Mutating a minibinder against a MarR family regulator

The target is a MarR family transcriptional regulator from Rhodobacterales.

Target sequence: MNTHTDVTAPEPAPDRDHVAIWVALNQARLSLLRDVNKLLRDQDLPPLTWYDVLWSIEQQGGAARPAEIVKDLLFEPSALSHMAKRMAAAGLLTIDTATDDKRGRVLRLTSAGIEARRDIWKIYGKALEQRLNPLAQLSDPAAVAQALRKVSTPD

Starting binder sequence: MTAEEVLEEALRLVREGNSPEAERMAAALREAARLGPRYRYYALFDIVRHYEERDPARSRQAKRLARRLIEVSAPPENREDLLEKLR

Folding the sequences together gives this model.
């Protein structure tokens, strides 16, 4: 018969490689975003957080409900609402009333929003190409993306 | 024409209060004057596209204003890309 004293759970001890991957991932993302946002500011272009919203709407065919964008980008709803108002004031999108729900809102790209998204991508896409090139030199770079998707979408 | 004169002419082109879209575009032009050159070009592109089929003469006038604004205010390395957007 096994008797076990009630033992306080031991302190977590993740694998050193897991911690190293986590730190490197954060440093790669944060440094890339910092550097690109500086290049955008130098060109008087909107920040990457606005790019994310513009791109998400574009992927929905040019109009999207806020709930679709929140789900896609993992934004807090109030943060998206505040950002959308600033983007609308800047003329990059409109905030319309949904035809099937007077309380509902639809975010719609303007021609200006489409052009802003494309201009940002010229800088952002080039930066991605350059900064991710070391990963492209691996024997199976697609495996890196697949592994990261498992982290972001747990069973 | 100076950048300010172009923006004033663009506001006259978009006549306030005639439609919800005209009012939105006028508001964007006023905000763009505060925000900076990129937003000014974008506001004018929106006007060009809005009138392209509705009022082609007004669209052509907006294009002339947009070209002038780019010429007087855009860094040389950006001009070709901005002018291409007007096509």
């Amino acid at each position: 018969m096994n008797t076990h004293t009630d033992v306080t759970a031991p302190e977590p001890a993740p694998d050193r490689d897991h911690v190293a991957i986590w730190v490197a991932l954060n440093q790669a993302r944060l440094s890339l975003l910092r550097d690109v946002n500086k290049l955008l500011r130098d060109q008087d272009l909107p920040p990457l957080t606005w790019y994310d919203v513009l791109w998400s709407i574009e992927q929905q065919g040019g109009a999207a409900r806020p709930a679709e964008i929140v789900k896609d980008l993992l934004f807090e709803p109030s943060a998206l609402s505040h950002m959308a108002k600033r983007m609308a004031a800047a003329g990059l999108l409109t905030i319309d009333t949904a035809t099937d729900d007077k309380r509902g809102r639809v975010l719609r790209l303007t021609s200006a929003g489409i052009e802003a998204r494309r201009d940002i991508w010229k800088i952002y896409g080039k930066a991605l190409e350059q900064r991710l090139n070391p990963l492209a030199q691996l024997s199976d770079p697609a495996a890196v993306a697949q592994a990261l998707r498992k982290v972001s979408t747990p069973d | 024409m100076t950048a300010e004169e172009v923006l004033e002419e663009a506001l006259r082109l978009v006549r306030e209060g005639n439609s919800p879209e005209a009012e939105r575009m006028a508001a964007a032009l006023r905000e763009a004057a505060r925000l900076g050159p990129r937003y000014r070009y974008y506001a004018l592109f929106d006007i060009v596209r809005h009138y392209e089929e509705r009022d082609p003469a007004r669209s052509r006038q907006a294009k002339r204003l947009a070209r002038r604004l780019i010429e007087v205010s855009a860094p040389p390395e950006n001009r070709e890309d901005l002018l291409e957007k007007l096509r």

All structures and binding changes described here are computed predictions, and none is confirmed by measurement.

Trial 1 mutates binder Phe45 to Tyr. The variant is predicted to gain affinity for the target, and it becomes the running best. Phe45, on the binder's third helix, only grazes target Glu115. Tyrosine keeps the ring, rests against target Ser111 and Glu115, and forms a hydrogen bond with Glu115. The added hydroxyl probably explains the gain, since it offers a donor to a nearby carboxylate.

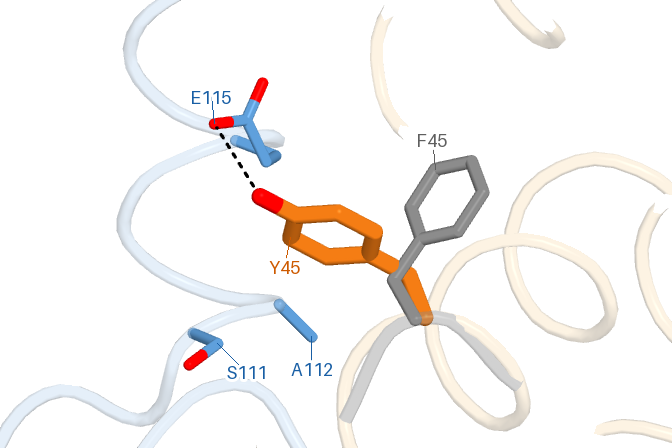
Binder Phe45 to Tyr beside target Ser111, Ala112 and Glu115, with the old side chain in gray, the new one in orange and target residues in blue. Dashes in these pictures mark polar contacts in a single prediction; the text counts only contacts that most of the models share.

Trial 2 combines Ala32 to Gly, on the second helix, with Asp46 to Ala, on the third. The model suggests that the pair leaves affinity lower than before, so neither is kept. Asp46 hydrogen-bonds to the backbone of target Ser111, whereas alanine has no polar side chain and merely brushes target Ala112. Position 32 has no steady target contact in either form, although glycine can destabilize a helix. Binder Leu35 also loses its packing against target Ala90. Either mutation could be responsible.

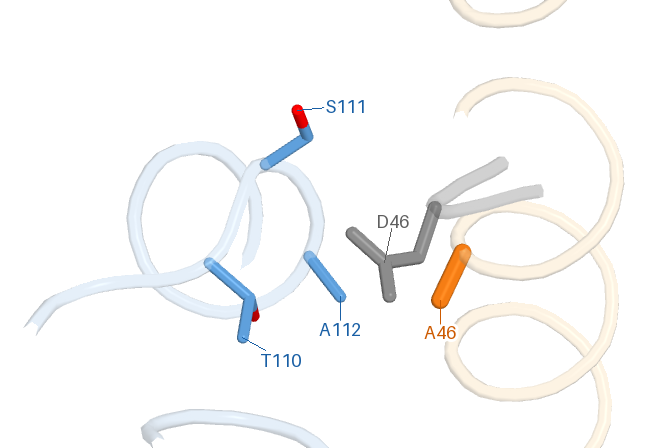
Binder Asp46 to Ala, with target Thr110, Ser111 and Ala112.

Trial 3 changes Tyr42 to Lys on the third helix. Seemingly, this variant's predicted affinity is far lower than that of the running best, and Tyr42 stays. The tyrosine lies against target Leu45, Glu115 and Ala116 and hydrogen-bonds to target Asp119. Lysine might look like a good partner for those acidic residues, but the variant cannot be placed reliably on the target. A flexible, charged chain is probably a poor substitute for the ring's broad packing surface.

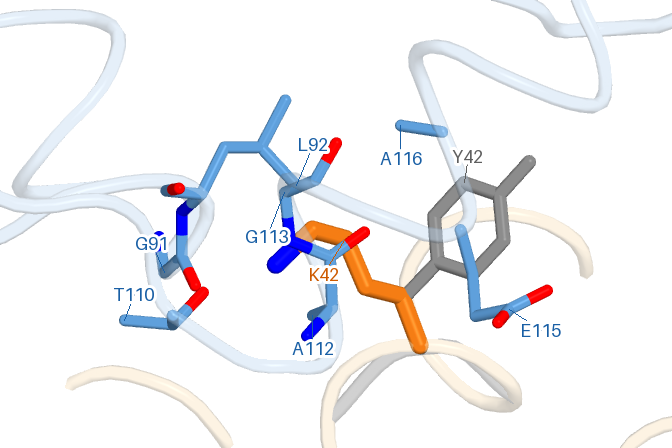
Binder Tyr42 to Lys, laid onto the earlier design's pose, near target Leu92, Ala112, Glu115 and Ala116.

Trial 4 changes Asp46 to Asn. The predicted affinity conferred by this mutation exceeds that of the running best, and Asn46 is carried forward with Tyr45. Where aspartate bonds to the backbone of target Ser111, asparagine hydrogen-bonds to the backbone of target Gly91 and Ala112 and packs against Ala112. An amide can both donate and accept hydrogen bonds, and it is easier to bury than a carboxylate, which may be why it suits this exposed backbone. Nearby, binder Tyr42 trades its packing against target Leu45 and Glu115 for target Leu92.

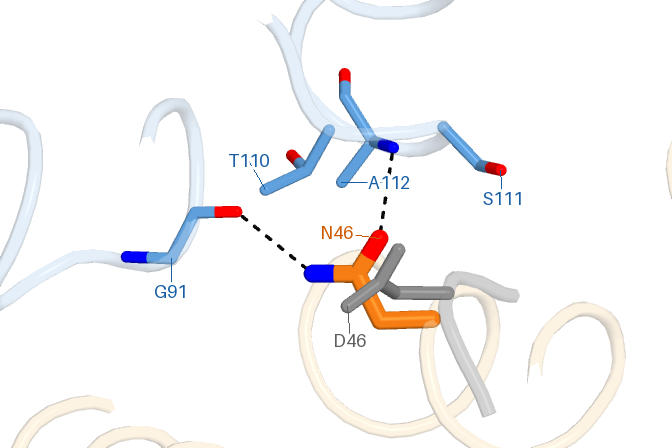
Binder Asp46 to Asn, with target Gly91, Thr110, Ser111 and Ala112.

Trial 5 mutates Tyr39 to Arg on the third helix. The variant is expected to lose affinity for the target, and it is set aside. Tyr39 sits against target Pro46 and Ala90, a nonpolar patch well suited to a flat ring. Arginine makes only glancing contact with target Asp44, Leu45, Pro46 and Trp50, and it forms no salt bridge with Asp44. Binder Leu35 also comes away from target Ala90. The likely cost is packing lost with little in return.

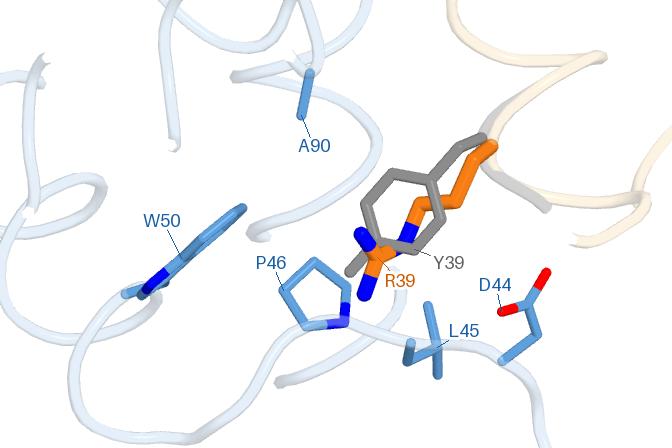
Binder Tyr39 to Arg, with target Asp44, Leu45, Pro46, Trp50 and Ala90.

Trial 6 changes Val6 to Ile on the first helix. The model suggests that this leaves affinity about where it was, and the running best keeps Val6. Neither side chain makes lasting contact with the target. Binder Arg38 picks up a hydrogen bond to target Gln43, which shows that a contact can appear in a model without any clear benefit.

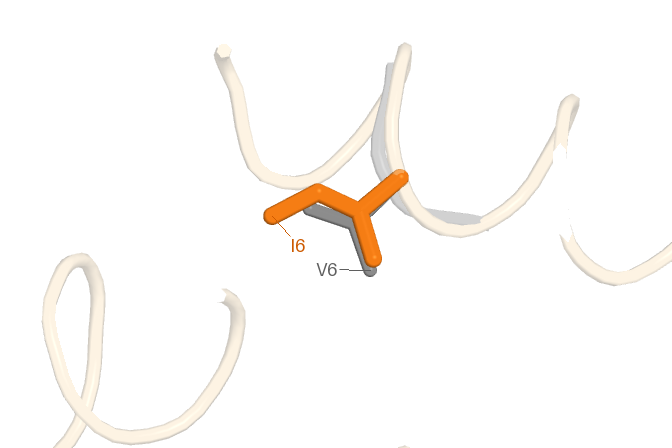
Binder Val6 to Ile, with no target residue close enough to be drawn.

Trial 7 changes Tyr39 to Val. Compared with that of the running best, the variant's modelled affinity appears lower, so the tyrosine remains. Valine still meets target Ala90 but no longer reaches target Pro46, and binder Lys85 loses its salt bridge with target Glu115. Being nonpolar is apparently not enough here, and the side chain may need the size and shape to span the whole patch.

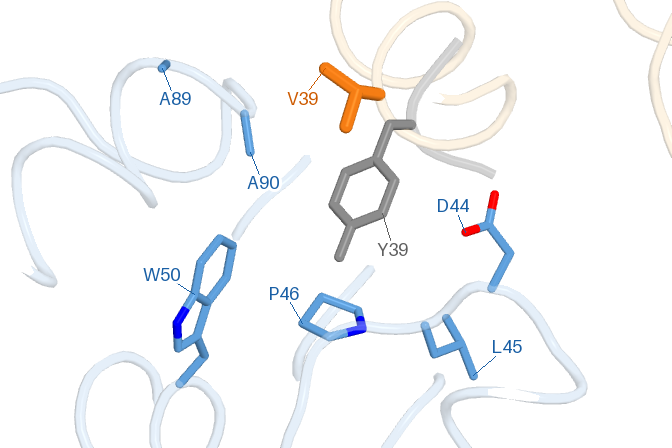
Binder Tyr39 to Val, with target residues including Pro46, Ala89 and Ala90.

Trial 8 pairs Arg24 to Ala, on the second helix, with Tyr39 to Ala. The computed affinity conferred by the pair trails that of the running best, and both are dropped. Arg24 has only a faint contact with target Thr94, which alanine loses. Ala39 gives up target Pro46 and scarcely reaches target Ala90, from which binder Leu35 also withdraws, although binder Tyr45 gains packing against target Ala112. The result agrees with the other mutations at position 39, but a contribution from position 24 cannot be excluded.

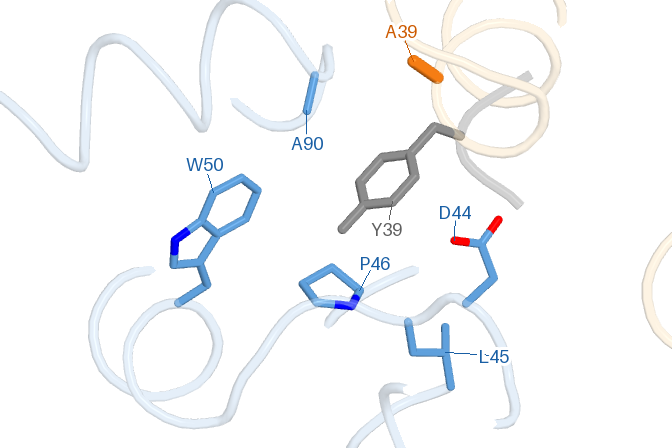
Binder Tyr39 to Ala, with target Asp44, Leu45, Pro46, Trp50 and Ala90.

Trial 9 mutates neighbors on the third helix, Arg38 to Lys and Tyr39 to His. The variant is predicted to lose a great deal of affinity and is not kept. Arg38 hydrogen-bonds to the backbone of target Gln43, bonds through its own backbone to target Asp44, and forms a salt bridge with target Asp119. Lysine retains only the arginine's packing against target Asp44 and Leu45, so conserving the charge does not conserve the salt bridge. His39 just skims target Asp44, Pro46 and Ala90. Elsewhere, binder Asn78 loses its hydrogen bond to target Gln43, while binder Tyr42 gains some packing. Weakening adjacent positions together may explain the large drop, though their shares cannot be separated.

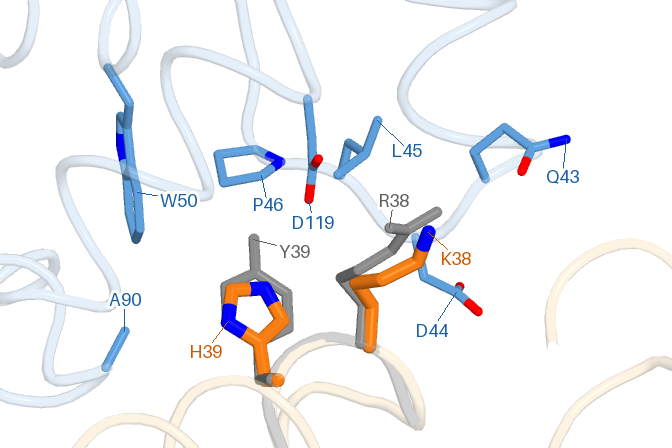
Binder Arg38 to Lys and Tyr39 to His, with target residues including Gln43, Asp44, Pro46, Ala90 and Asp119.

Trial 10 combines Met25 to Phe, on the second helix, with Tyr41 to Phe, on the third. The model suggests that the pair leaves affinity higher than before, and both join the running best. Neither position has a steady target contact before or after. Binder Tyr42 regains its packing against target Leu45, while binder Arg38 loses its bond to the backbone of target Gln43. These contacts do not clearly explain the gain. Better packing within the binder is possible, but neither mutation can be credited alone.

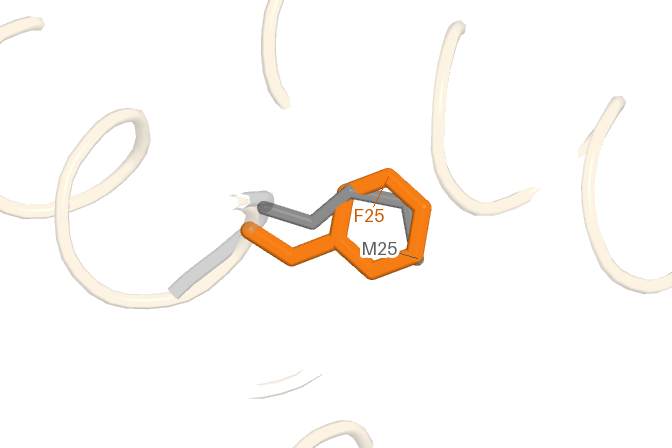
Binder Met25 to Phe, with no target residue near enough to be shown.

Trial 11 changes Tyr42 to Arg. Seemingly, the variant's predicted affinity is far below that of the running best, which stays unchanged. Tyr42 now nestles among target Leu45, Leu92, Ala112 and Ala116 while hydrogen-bonding to target Asp119. As with lysine, arginine yields no dependable bound arrangement, so there are no new contacts to interpret. The mostly nonpolar surroundings probably disfavor a charged group, even with an aspartate close by.

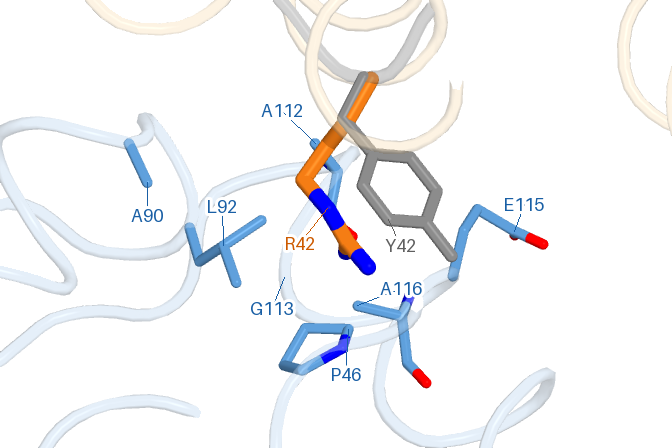
Binder Tyr42 to Arg, laid onto the earlier design's pose, near target Leu92, Ala112, Glu115 and Ala116.

Trial 12 changes Tyr42 to Ile. The predicted affinity conferred by isoleucine trails that of the running best by a wide margin, and the mutation is discarded. Ile42 packs against target Gly91 and Ala112 but lacks the tyrosine's contacts with target Leu45, Leu92, Ala116 and Asp119. The binder shifts on the target, and its Arg38, Tyr39 and Asn46 each lose packing. Since charged and aliphatic replacements both fare badly, this site seems to depend on tyrosine's combination of a long, flat shape and a polar tip.

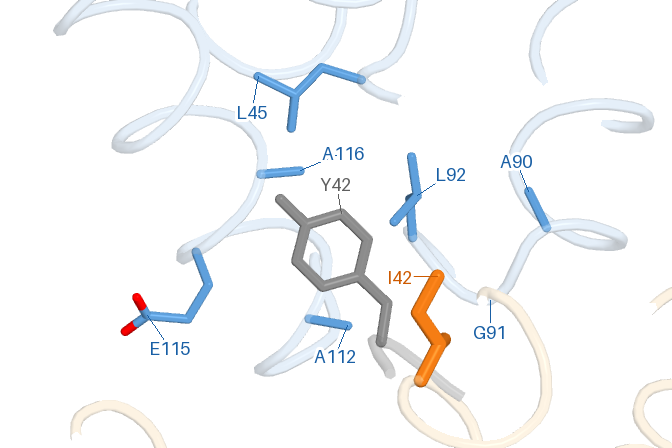
Binder Tyr42 to Ile, with target residues including Leu45, Gly91, Leu92, Ala112 and Ala116.

Trial 13 introduces Ala28 to Leu and Leu35 to Ser, both on the second helix. The variant is expected to keep roughly the affinity of the running best, and it is not adopted. Ala28 only brushes target Ala89 and Gly91, whereas the larger leucine packs against Gly91. Serine, meanwhile, abandons the contact that Leu35 makes with target Ala90. Binder Arg38 regains its bond to the backbone of target Gln43, but binder Tyr42 loses target Leu45, and binder Asn46 loses a bond that it makes to the backbone of target Ser111 in the running best. Gains and losses may cancel, or both mutations may matter little.

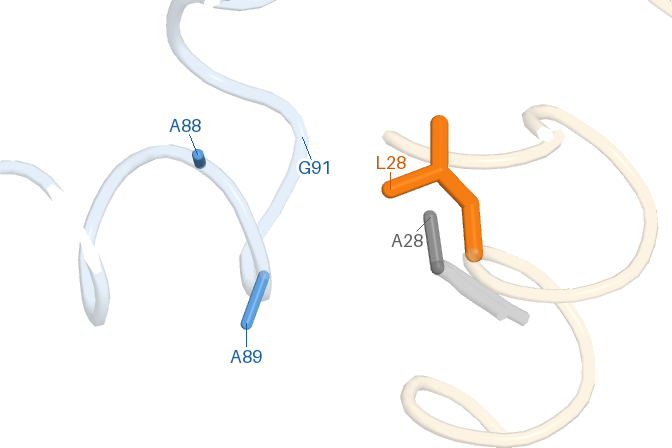
Binder Ala28 to Leu, with target Ala88, Ala89 and Gly91.

Trial 14 pairs Leu35 to Met with Lys85 to Glu, the latter on the fifth helix. The model suggests that these mutations leave affinity lower than before, so neither is carried forward. Methionine preserves the packing against target Ala90. Lys85 forms salt bridges with target Glu115 and Asp119, despite lying near the positive target Lys122. Glutamate removes those bridges and puts a negative charge beside the same acids. Repulsion is a plausible cause, although the charge reversal is not tested alone and binder Tyr42 also loses contact with target Leu45.

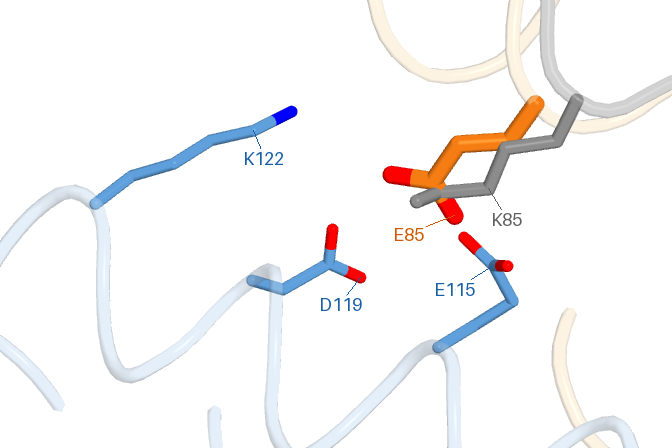
Binder Lys85 to Glu, with target Glu115, Asp119 and Lys122.

Trial 15 combines Arg38 to Thr with Lys85 to Val. Compared with that of the running best, the variant's computed affinity appears far lower, and both original residues stay. Threonine hydrogen-bonds with target Gln43 and Asp44, but it loses the arginine's packing against target Leu45 and its salt bridge with target Asp119. Valine still rests against target Glu115, yet it cannot pair with that charge or with Asp119. Together the mutations strip this acidic patch of its positive partners, and the new hydrogen bonds apparently do not compensate.

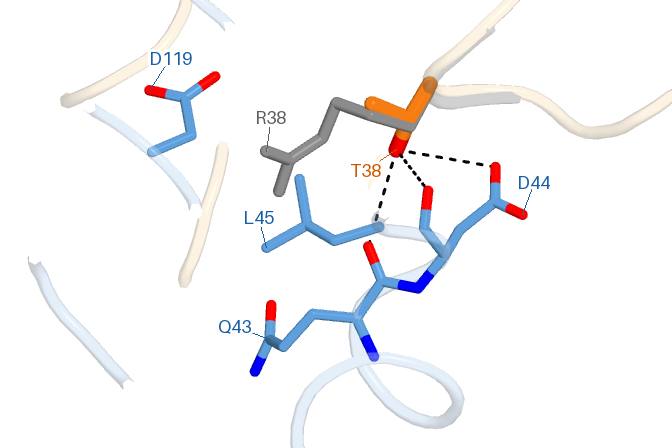
Binder Arg38 to Thr, with target Gln43, Asp44, Leu45 and Asp119.

Trial 16 introduces Glu31 to Asp, on the second helix, and Tyr39 to Leu. The modelled affinity conferred by the pair trails that of the running best, and neither is kept. Glu31 packs against target Ala89, which the shorter aspartate hardly reaches. Leu39 only grazes target Asp44 and Pro46, in place of the tyrosine's packing against target Pro46 and Ala90. Both mutations loosen contact with the target, so either or both may account for the loss.

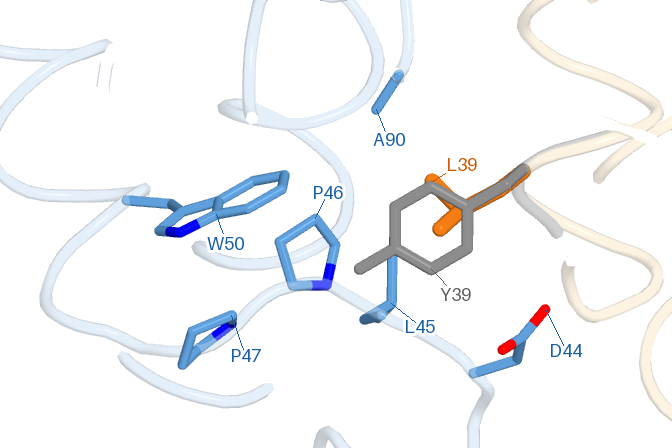
Binder Tyr39 to Leu, with target residues including Asp44, Pro46 and Ala90.

Trial 17 changes Asn46 to Leu. The variant is predicted to lose much of its affinity, and Asn46 is retained. In the running best, asparagine hydrogen-bonds to the backbone of target Gly91, Ser111 and Ala112. Leucine is similar in size, but its side chain cannot make these bonds. The binder moves to a different pose, where Leu46 lightly touches target Val19, binder Leu35 and Tyr39 leave target Ala90, and binder Tyr42 leaves target Ala112. This suggests that the hydrogen bonds at position 46 help to position the whole interface.

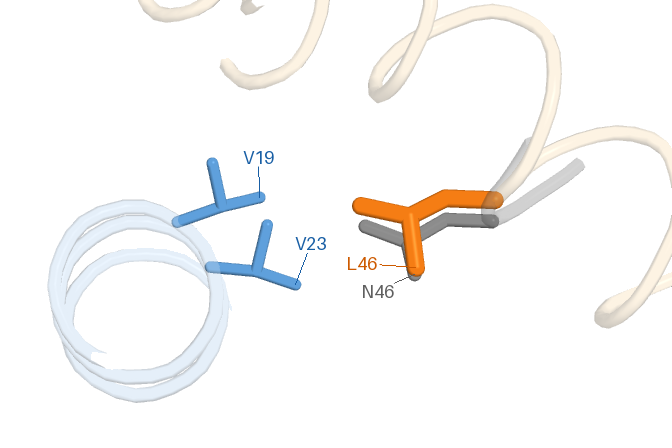
Binder Asn46 to Leu, with the old binder laid onto the new pose, near target Val19 and Val23.

The best design overall is the one from trial 10, which carries Met25 to Phe, Tyr41 to Phe, Phe45 to Tyr and Asp46 to Asn. Its predicted affinity is far higher than that of the starting binder, and its interface is modelled with confidence.

Final binder sequence: MTAEEVLEEALRLVREGNSPEAERFAAALREAARLGPRYRFYALYNIVRHYEERDPARSRQAKRLARRLIEVSAPPENREDLLEKLR

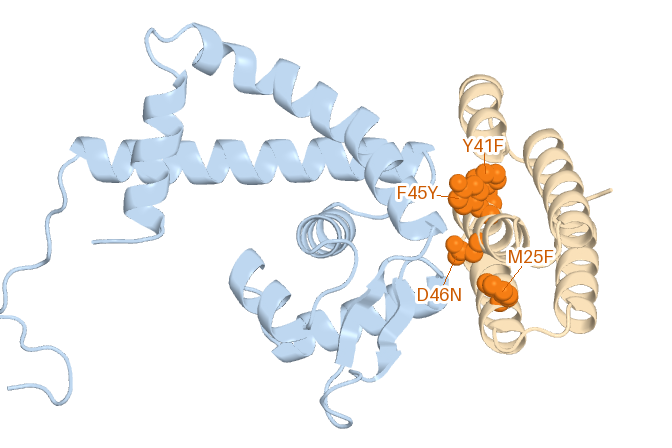
The whole final complex, with the target in pale blue, the binder in pale orange and side chains that differ from the start as orange spheres.

The predictions favor a binder whose third helix carries the interface. They favor tyrosine at binder position 42, to fill the space among target Leu45, Leu92, Ala112 and Ala116 and bond to Asp119, and tyrosine at position 39, to cover target Pro46 and Ala90. Position 45 does better with a hydroxyl on its ring, beside target Ser111 and Glu115, and position 46 with a neutral amide that bonds to the target backbone. Binder Arg38 and Lys85 supply positive charge to the acidic patch of target Glu115 and Asp119, though the evidence for each comes from paired mutations. Phenylalanines at binder positions 25 and 41 are favored as a pair, without steady target contact.

The predictions argue most strongly against positively charged or branched aliphatic side chains at position 42, leucine at position 46, and removing the charges at positions 38 and 85 together. They also disfavor smaller or more flexible replacements for Tyr39 and, less certainly, an acid at position 85.